The target was prefoldin subunit beta from Thermofilaceae.

Target sequence: MSVDQQTIAKYQQTLEELRAVTLSIQQYRGRLLEIERTLKALEQSQGGFVYRSMGNILIQTPREEVMKELNSEKELLQLRLEEFTKREKLLRERLASLEKQLRSALPTSSGAG

Starting minibinder sequence: MNVAEFKAVVAAILRALRRGEISEAEAGRRILEAISRADDETLFYFPNDKGTLIFYQRDKNGEESLVEVPPPKN

Here is the predicted structure of the unmutated complex.
């Protein structure tokens, strides 16, 4: 496989990875918004309890316990979002580098090689 | 059942309860049944200060969502 063909393959792979990472970022942000909406709604709940489904029964659970669980999930999602944002940046830098290599090869690509 | 079907089922249960057609105990049992049949898992639910039932759900991919079912207007 020529160097130009290897560069094109890496460019396509990097673009596919970037699409997947961007989609994950959007999903994590949506999940964070839902958690934040739920936390706000819990502050307005009646009685200080929620109903948790445990098979075929409902168990009243203290609101504060559920809020603690949601805040823990929020922190995890924020860490995942930070990780994916860093990867997005790296992938965009790699694409820019690969695009520069491809432009330098055109129209004088030696292709034989 | 999808989210729209779930909301419709829960709304019908609340209407039946308000009309006196079912007891509170029966309404709870039917809400549990609706939860078990929904495509998304309900982790917990609660009424807000306006009587809207708020369901915190998680889909098969682990993504959470909030589903609201307001009380019947009539």
């Amino acid at each position: 496989m020529s160097v130009d063909q290897q560069t094109i393959a890496k460019y396509q792979q990097t673009l596919e990875e970037l699409r997947a990472v961007t989609l994950s970022i959007q999903q994590y942000r949506g999940r964070l918004l839902e958690i934040e909406r739920t936390l706000k709604a819990l502050e307005q709940s009646q009685g200080g309890f929620v109903y948790r489904s445990m098979g075929n029964i409902l168990i009243q659970t203290p609101r504060e316990e559920v809020m603690k669980e949601l805040n823990s999930e929020k922190e995890l999602l924020q860490l995942r979002l930070e990780e994916f944002t860093k990867r997005e940046k790296l992938l965009r830098e790699r694409l820019a580098s690969l695009e520069k290599q491809l432009r330098s090869a055109l129209p004088t690509s030696s292709g034989a090689g | 059942m999808n989210v729209a079907e779930f909301k419709a089922v829960v709304a019908a249960i609340l209407r039946a309860l308000r009309r006196g057609e079912i007891s509170e105990a029966e309404a709870g049992r039917r809400i549990l049944e609706a939860i078990s049949r929904a495509d998304d898992e309900t982790l917990f639910y609660f009424p807000n200060d306006k009587g809207t039932l708020i369901f915190y759900q998680r889909d098969k991919n682990g993504e959470e969502s909030l589903v609201e079912v307001p009380p019947p207007k009539n």

All structures, and every verdict on whether a swap strengthened, weakened or maintained binding, were computed rather than measured.

The first round swapped binder Phe46→Ile, and predicted binding was greatly reduced. From the binder's first strand, Phe46 had rested against target Ala41, Leu42, Ser45 and Val50, whereas the variant could not be placed reliably. A shorter, β-branched side chain probably could not fill this space between the target's helix and strand. The starting design remained the incumbent.

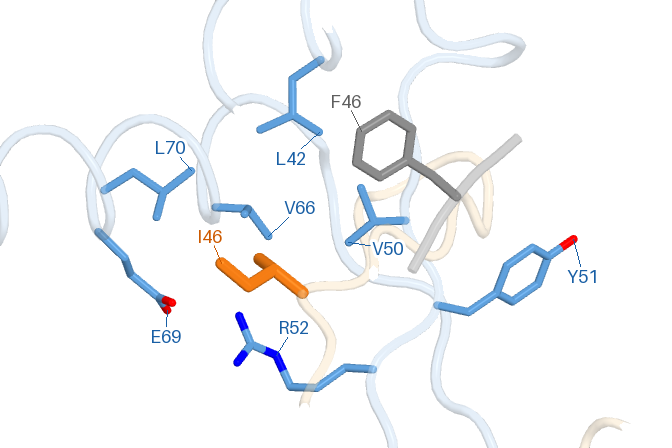
Phe46→Ile laid onto the earlier pose, with the old side chain gray, the new one orange, and target residues including Leu42 and Val50 blue. Each close-up shows one of several predicted models, with close polar atoms joined by dashes; the description keeps to bonds found in a majority of the models.

With Phe46→Ser and Tyr56→Ile together, computed binding went down sharply. The pair removed both the Phe46 ring and a second-strand ring that had touched target Thr38 and Leu70, and no dependable complex emerged. Lost hydrophobic packing was a likely cause, though the two effects could not be separated.

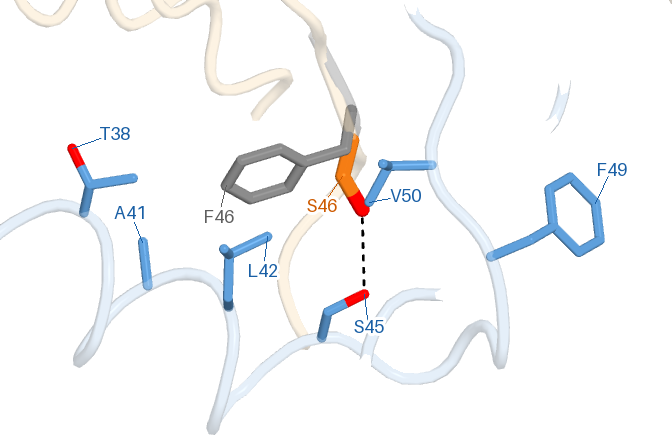
Phe46→Ser near target Ala41, Leu42, Ser45 and Val50.

Round three combined Leu32→Ile and Glu68→Asp, which was predicted to be strongly deleterious. Leu32, in the binder's second helix, had leaned on target Leu58, while Glu68 in its third strand had no lasting partner. The variant's binding mode was uncertain. Isoleucine may have fitted the helix or Leu58 less well, but neither swap was tested alone.

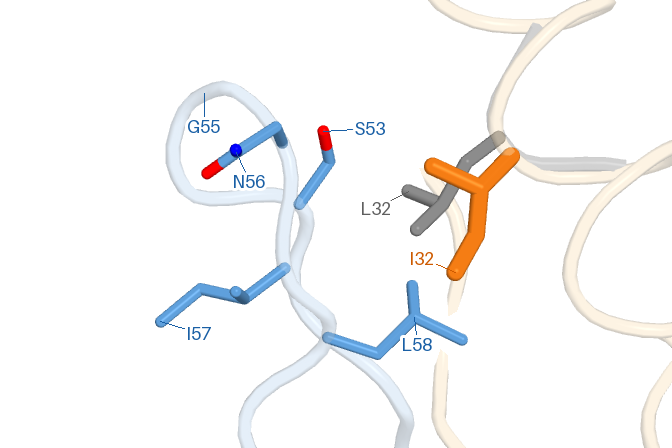
Leu32→Ile laid onto the earlier pose, beside target Asn56, Ile57 and Leu58.

Next came Ser36→Met with Glu63→Arg, and this variant was predicted to bind more tightly. In the binder's second helix, Ser36 had made no steady contact, but Met36 reached target Asn56, which binder Leu32 now also met. Binder position 63 only grazed target Gln27 before and after. The longer methionine plausibly extended the packed surface, although the gain belonged to the pair. Both swaps entered the incumbent.

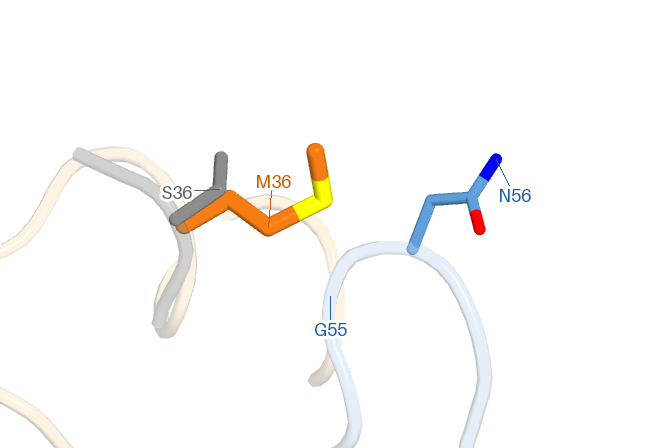
Ser36→Met with target Gly55 and Asn56.

Thr42→Val, in the binder's first strand, was predicted to be about neutral. These similarly shaped residues both just brushed target Ser53, suggesting that the hydroxyl contributed little. The incumbent was retained.

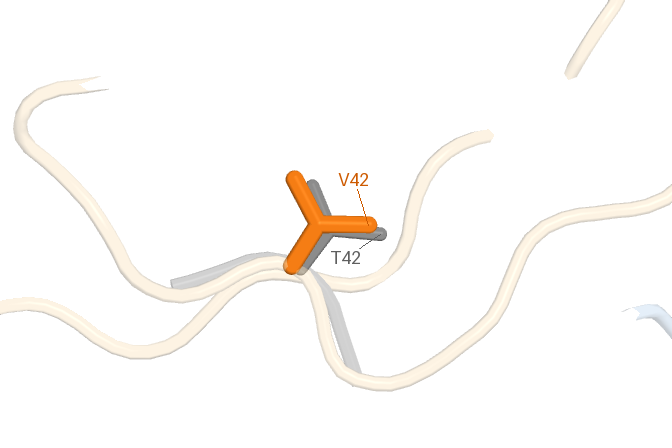
Thr42→Val, with no target residue near enough to be drawn.

In round six, Tyr45→Met with Arg63→Asn underperformed the incumbent in silico. On the binder's first strand, Met45 kept the backbone hydrogen bond and packing with target Tyr51 but lost tyrosine's contact with target Leu58. Binder position 63 shifted its faint contact from target Gln27 to Arg31, and binder Phe44 traded target Leu42 for Leu70. A ring may have spanned Tyr51 and Leu58 better than a narrow chain. Neither swap was kept.

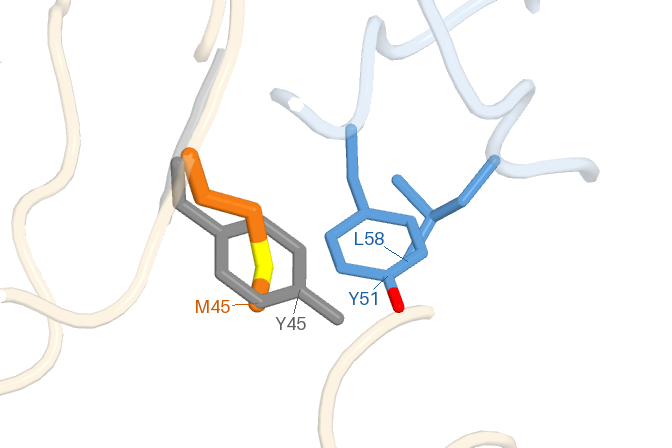
Tyr45→Met facing target Tyr51 and Leu58.

Thr42→Val was then paired with Asp49→Lys, and predicted binding was improved. The binder's loop residue 49 retained its backbone hydrogen bond with target Gln44 and, as lysine, also lay against that residue. Val42 formed a backbone hydrogen bond to target Ser53, while binder Tyr56 lost target Leu70 and binder Leu66 lost its hydrogen bond to target Glu34. Since Val42 alone had been neutral, lysine's long chain was the likelier contributor, perhaps with the valine's help. Both were carried forward.

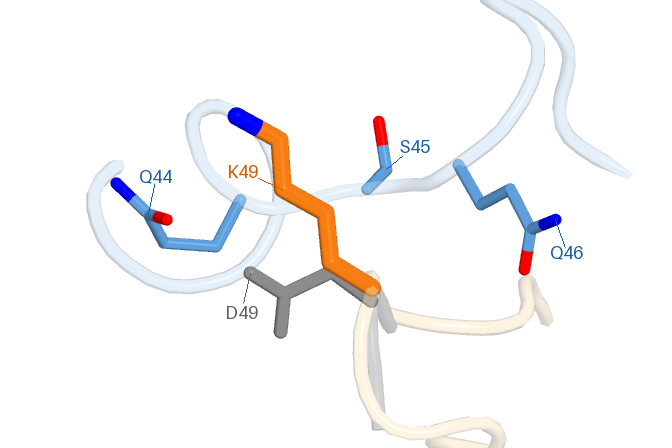
Asp49→Lys alongside target Gln44, Ser45 and Gln46.

Round eight introduced Tyr45→Trp and Pro47→Ala in the first strand, and computed binding went down. Trp45 preserved the contacts with target Tyr51 and Leu58, and Ala47 the backbone hydrogen bond with target Gln46. Elsewhere, binder Phe44 lost target Arg52, binder Asn48 replaced Lys49 in packing against target Gln44, and binder Tyr56 gained a hydrogen bond to target Arg31. Extra bulk or the loss of proline's rigidity may have shifted the strand. The pair was dropped.

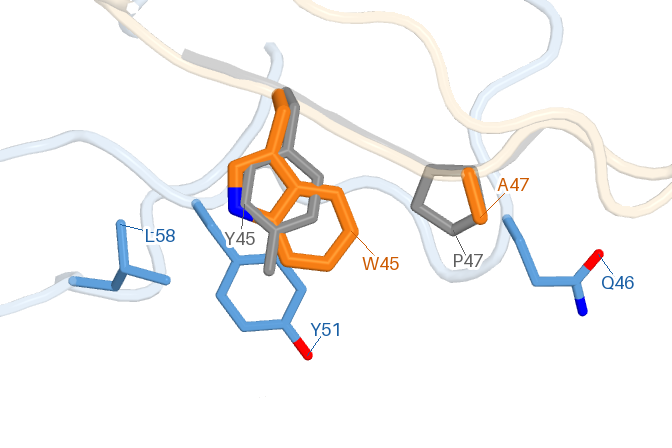
Tyr45→Trp and Pro47→Ala with target Gln46, Tyr51 and Leu58.

The Phe44→Asp variant was predicted to bind far more weakly. This first-strand ring had nestled among target Thr38, Leu42, Val50, Arg52 and Val66, and with aspartate no convincing bound arrangement was found. A small, charged group was presumably costly to bury in this largely nonpolar patch.

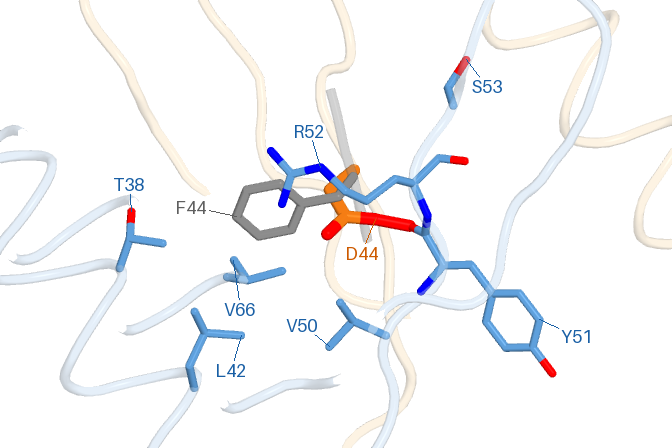
Phe44→Asp amid target Thr38, Leu42, Val50, Arg52 and Val66.

Round ten, Phe46→Trp with Asn48→Tyr, was predicted to be deleterious. Trp46 still covered target Ala41, Leu42 and Val50, and now hydrogen-bonded to Ser45. Where Asn48 had only skimmed the surface, Tyr48 packed against target Ala41 and Gln44 and hydrogen-bonded to the latter. However, binder Lys49 lost its backbone bond with Gln44, so the larger rings may have displaced the loop. The incumbent stayed.

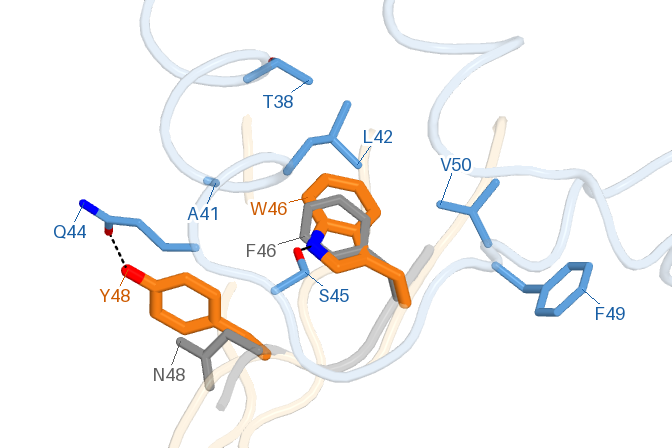
Phe46→Trp and Asn48→Tyr near target Ala41, Leu42, Gln44 and Ser45.

Combining Tyr45→Pro with Tyr56→Val reduced predicted binding severely. Tyr45 had engaged target Tyr51 and Leu58, and Tyr56 had touched target Thr38, but the variant had no well-defined position on the target. Proline lacks both a backbone amide hydrogen and an aromatic ring, so it could have disrupted strand pairing as well as packing.

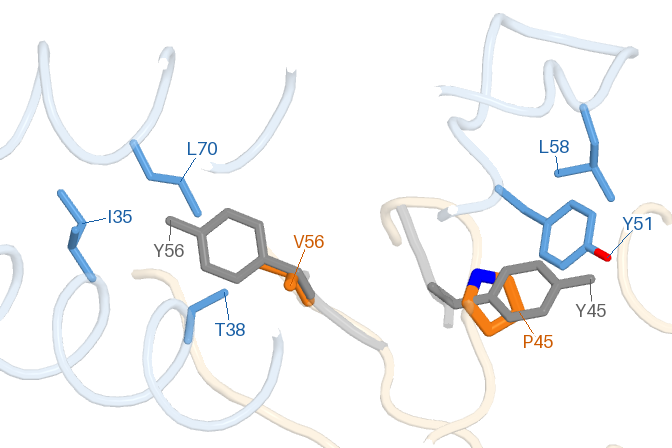
Tyr45→Pro and Tyr56→Val laid onto the earlier pose, with target Thr38, Tyr51 and Leu58.

In round twelve, Phe46→Leu underperformed by a wide margin in silico. No trustworthy complex remained to show the former contacts with target Ala41, Leu42, Ser45 and Val50. As with isoleucine, hydrophobicity alone seemed insufficient at a site suited to a flat ring.

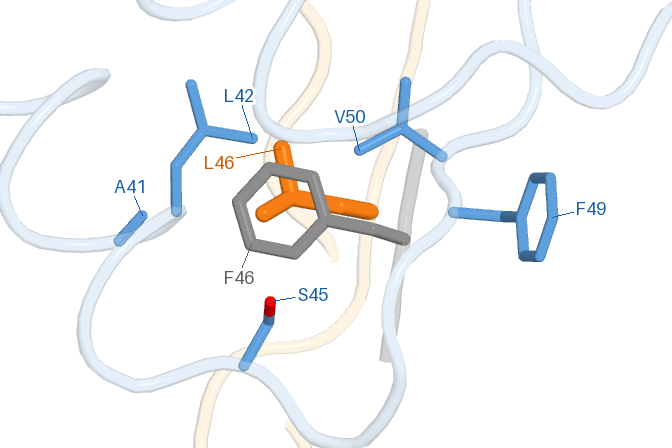
Phe46→Leu beside target Ala41, Leu42, Ser45 and Val50.

Tyr45→Phe with Glu64→Gln left predicted binding essentially unchanged. Phe45 reproduced tyrosine's contacts with target Tyr51 and Leu58. On the binder's third strand, Gln64 replaced a salt bridge to target Arg31 with a hydrogen bond and removed a negative charge near target Glu73. The tyrosine hydroxyl looked dispensable, and the electrostatic changes may have cancelled. Neither swap was adopted.

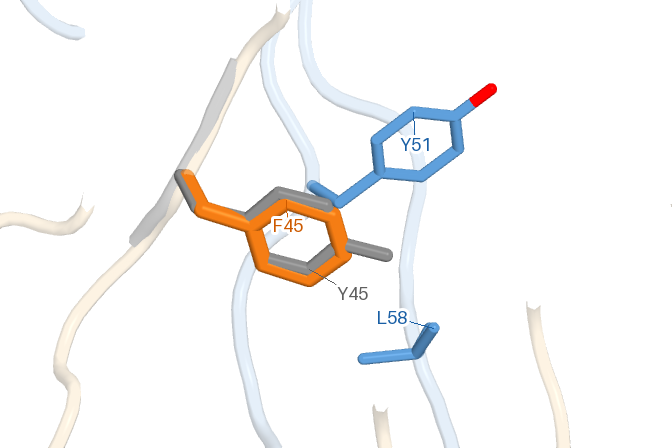
Tyr45→Phe with target Tyr51 and Leu58.

After Val42→Gln and Leu66→Trp were introduced together, computed binding dropped steeply. Val42 had hydrogen-bonded to target Ser53, and third-strand Leu66 had sat against target Arg37 and Thr38. Tryptophan might have crowded that target helix, but without a reliable bound structure the cause stayed unresolved.

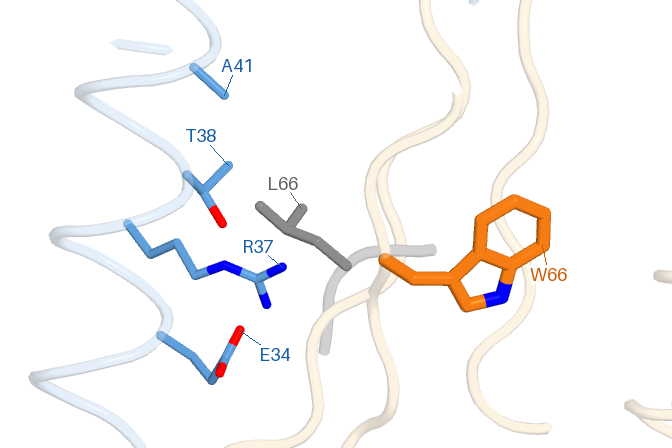
Leu66→Trp laid onto the earlier pose, by target Glu34, Arg37, Thr38 and Ala41.

With Lys49→Trp, the binder was predicted to bind more weakly than the incumbent. The loop's backbone hydrogen bond with target Gln44 survived, but the packing against it did not. Aspartate had lacked that packing too, suggesting that a long, flexible chain suited this spot.

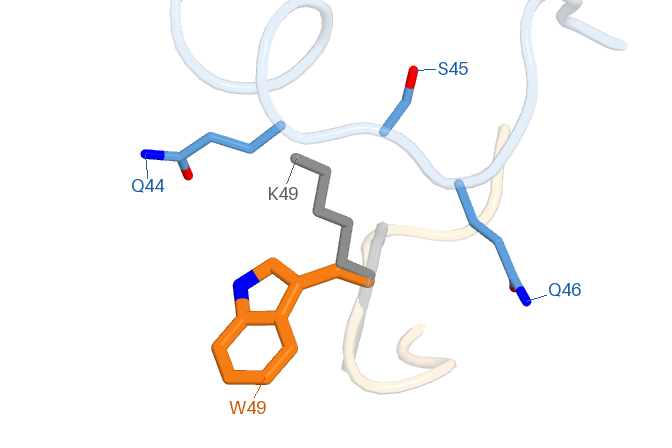
Lys49→Trp next to target Gln44, Ser45 and Gln46.

Round sixteen tested Tyr56→Val alone, which outperformed the incumbent in silico and was kept. Tyrosine had packed against target Thr38, which valine scarcely reached, and binder Leu66 also lost that contact. Binder Glu64 gained a backbone hydrogen bond to target Glu34, its charge now lying near Glu34 instead of Glu73. The smaller residue may have let the sheet settle differently, though the contacts did not clearly explain the gain. The result also pointed to Pro45 as the liability in round eleven.

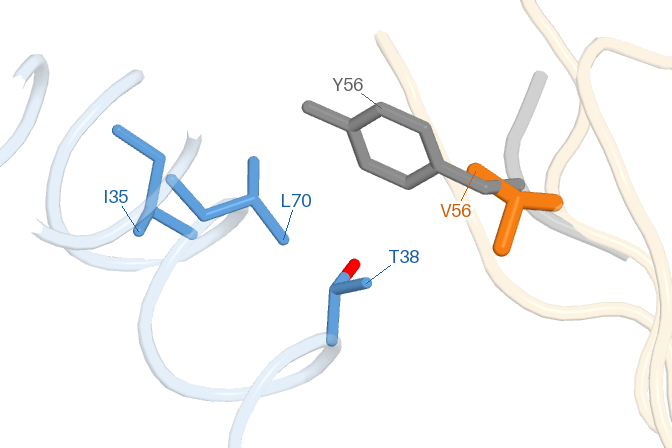
Tyr56→Val with target Ile35, Thr38 and Leu70.

This variant was the best overall. It carried Ser36→Met, Thr42→Val, Asp49→Lys, Tyr56→Val and Glu63→Arg, and was predicted to bind much more tightly than the start, with a confidently modelled interface.

Final sequence: MNVAEFKAVVAAILRALRRGEISEAEAGRRILEAIMRADDEVLFYFPNKKGTLIFVQRDKNGRESLVEVPPPKN

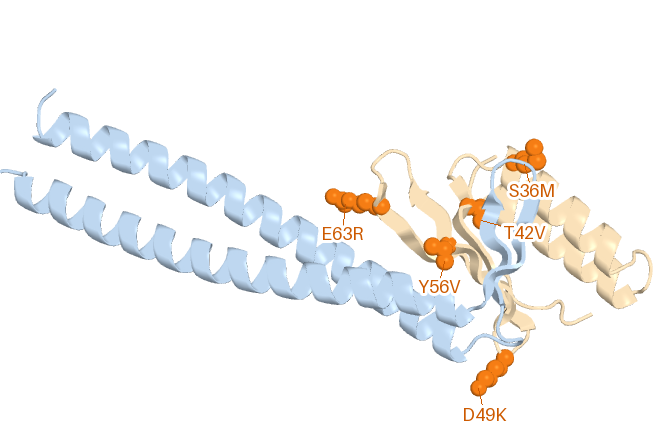
The whole final complex, with the target pale blue, the binder pale orange, and side chains that differ from the start as orange spheres.

Overall, the predictions favored a binder strand whose backbone at Leu43, Tyr45 and Pro47 paired with target Ser53, Tyr51 and Gln46. Aromatic side chains carried the central packing: Phe44 against target Thr38, Val50, Arg52 and Val66, Phe46 against Ala41, Leu42, Ser45 and Val50, and tyrosine or phenylalanine at 45 across Tyr51 and Leu58. Around that core, the favored binder had Leu32 and Met36 by target Asn56, a flexible lysine at 49 on target Gln44, a small valine at 56, and a polar partner for target Arg31 at 64. The predictions disfavored aspartate at binder position 44, aliphatic residues at 46, tryptophan at 49 and probably proline at 45. Paired swaps also cautioned, less directly, against methionine at 45, isoleucine at 32, and tryptophan at 45, 46 or 66.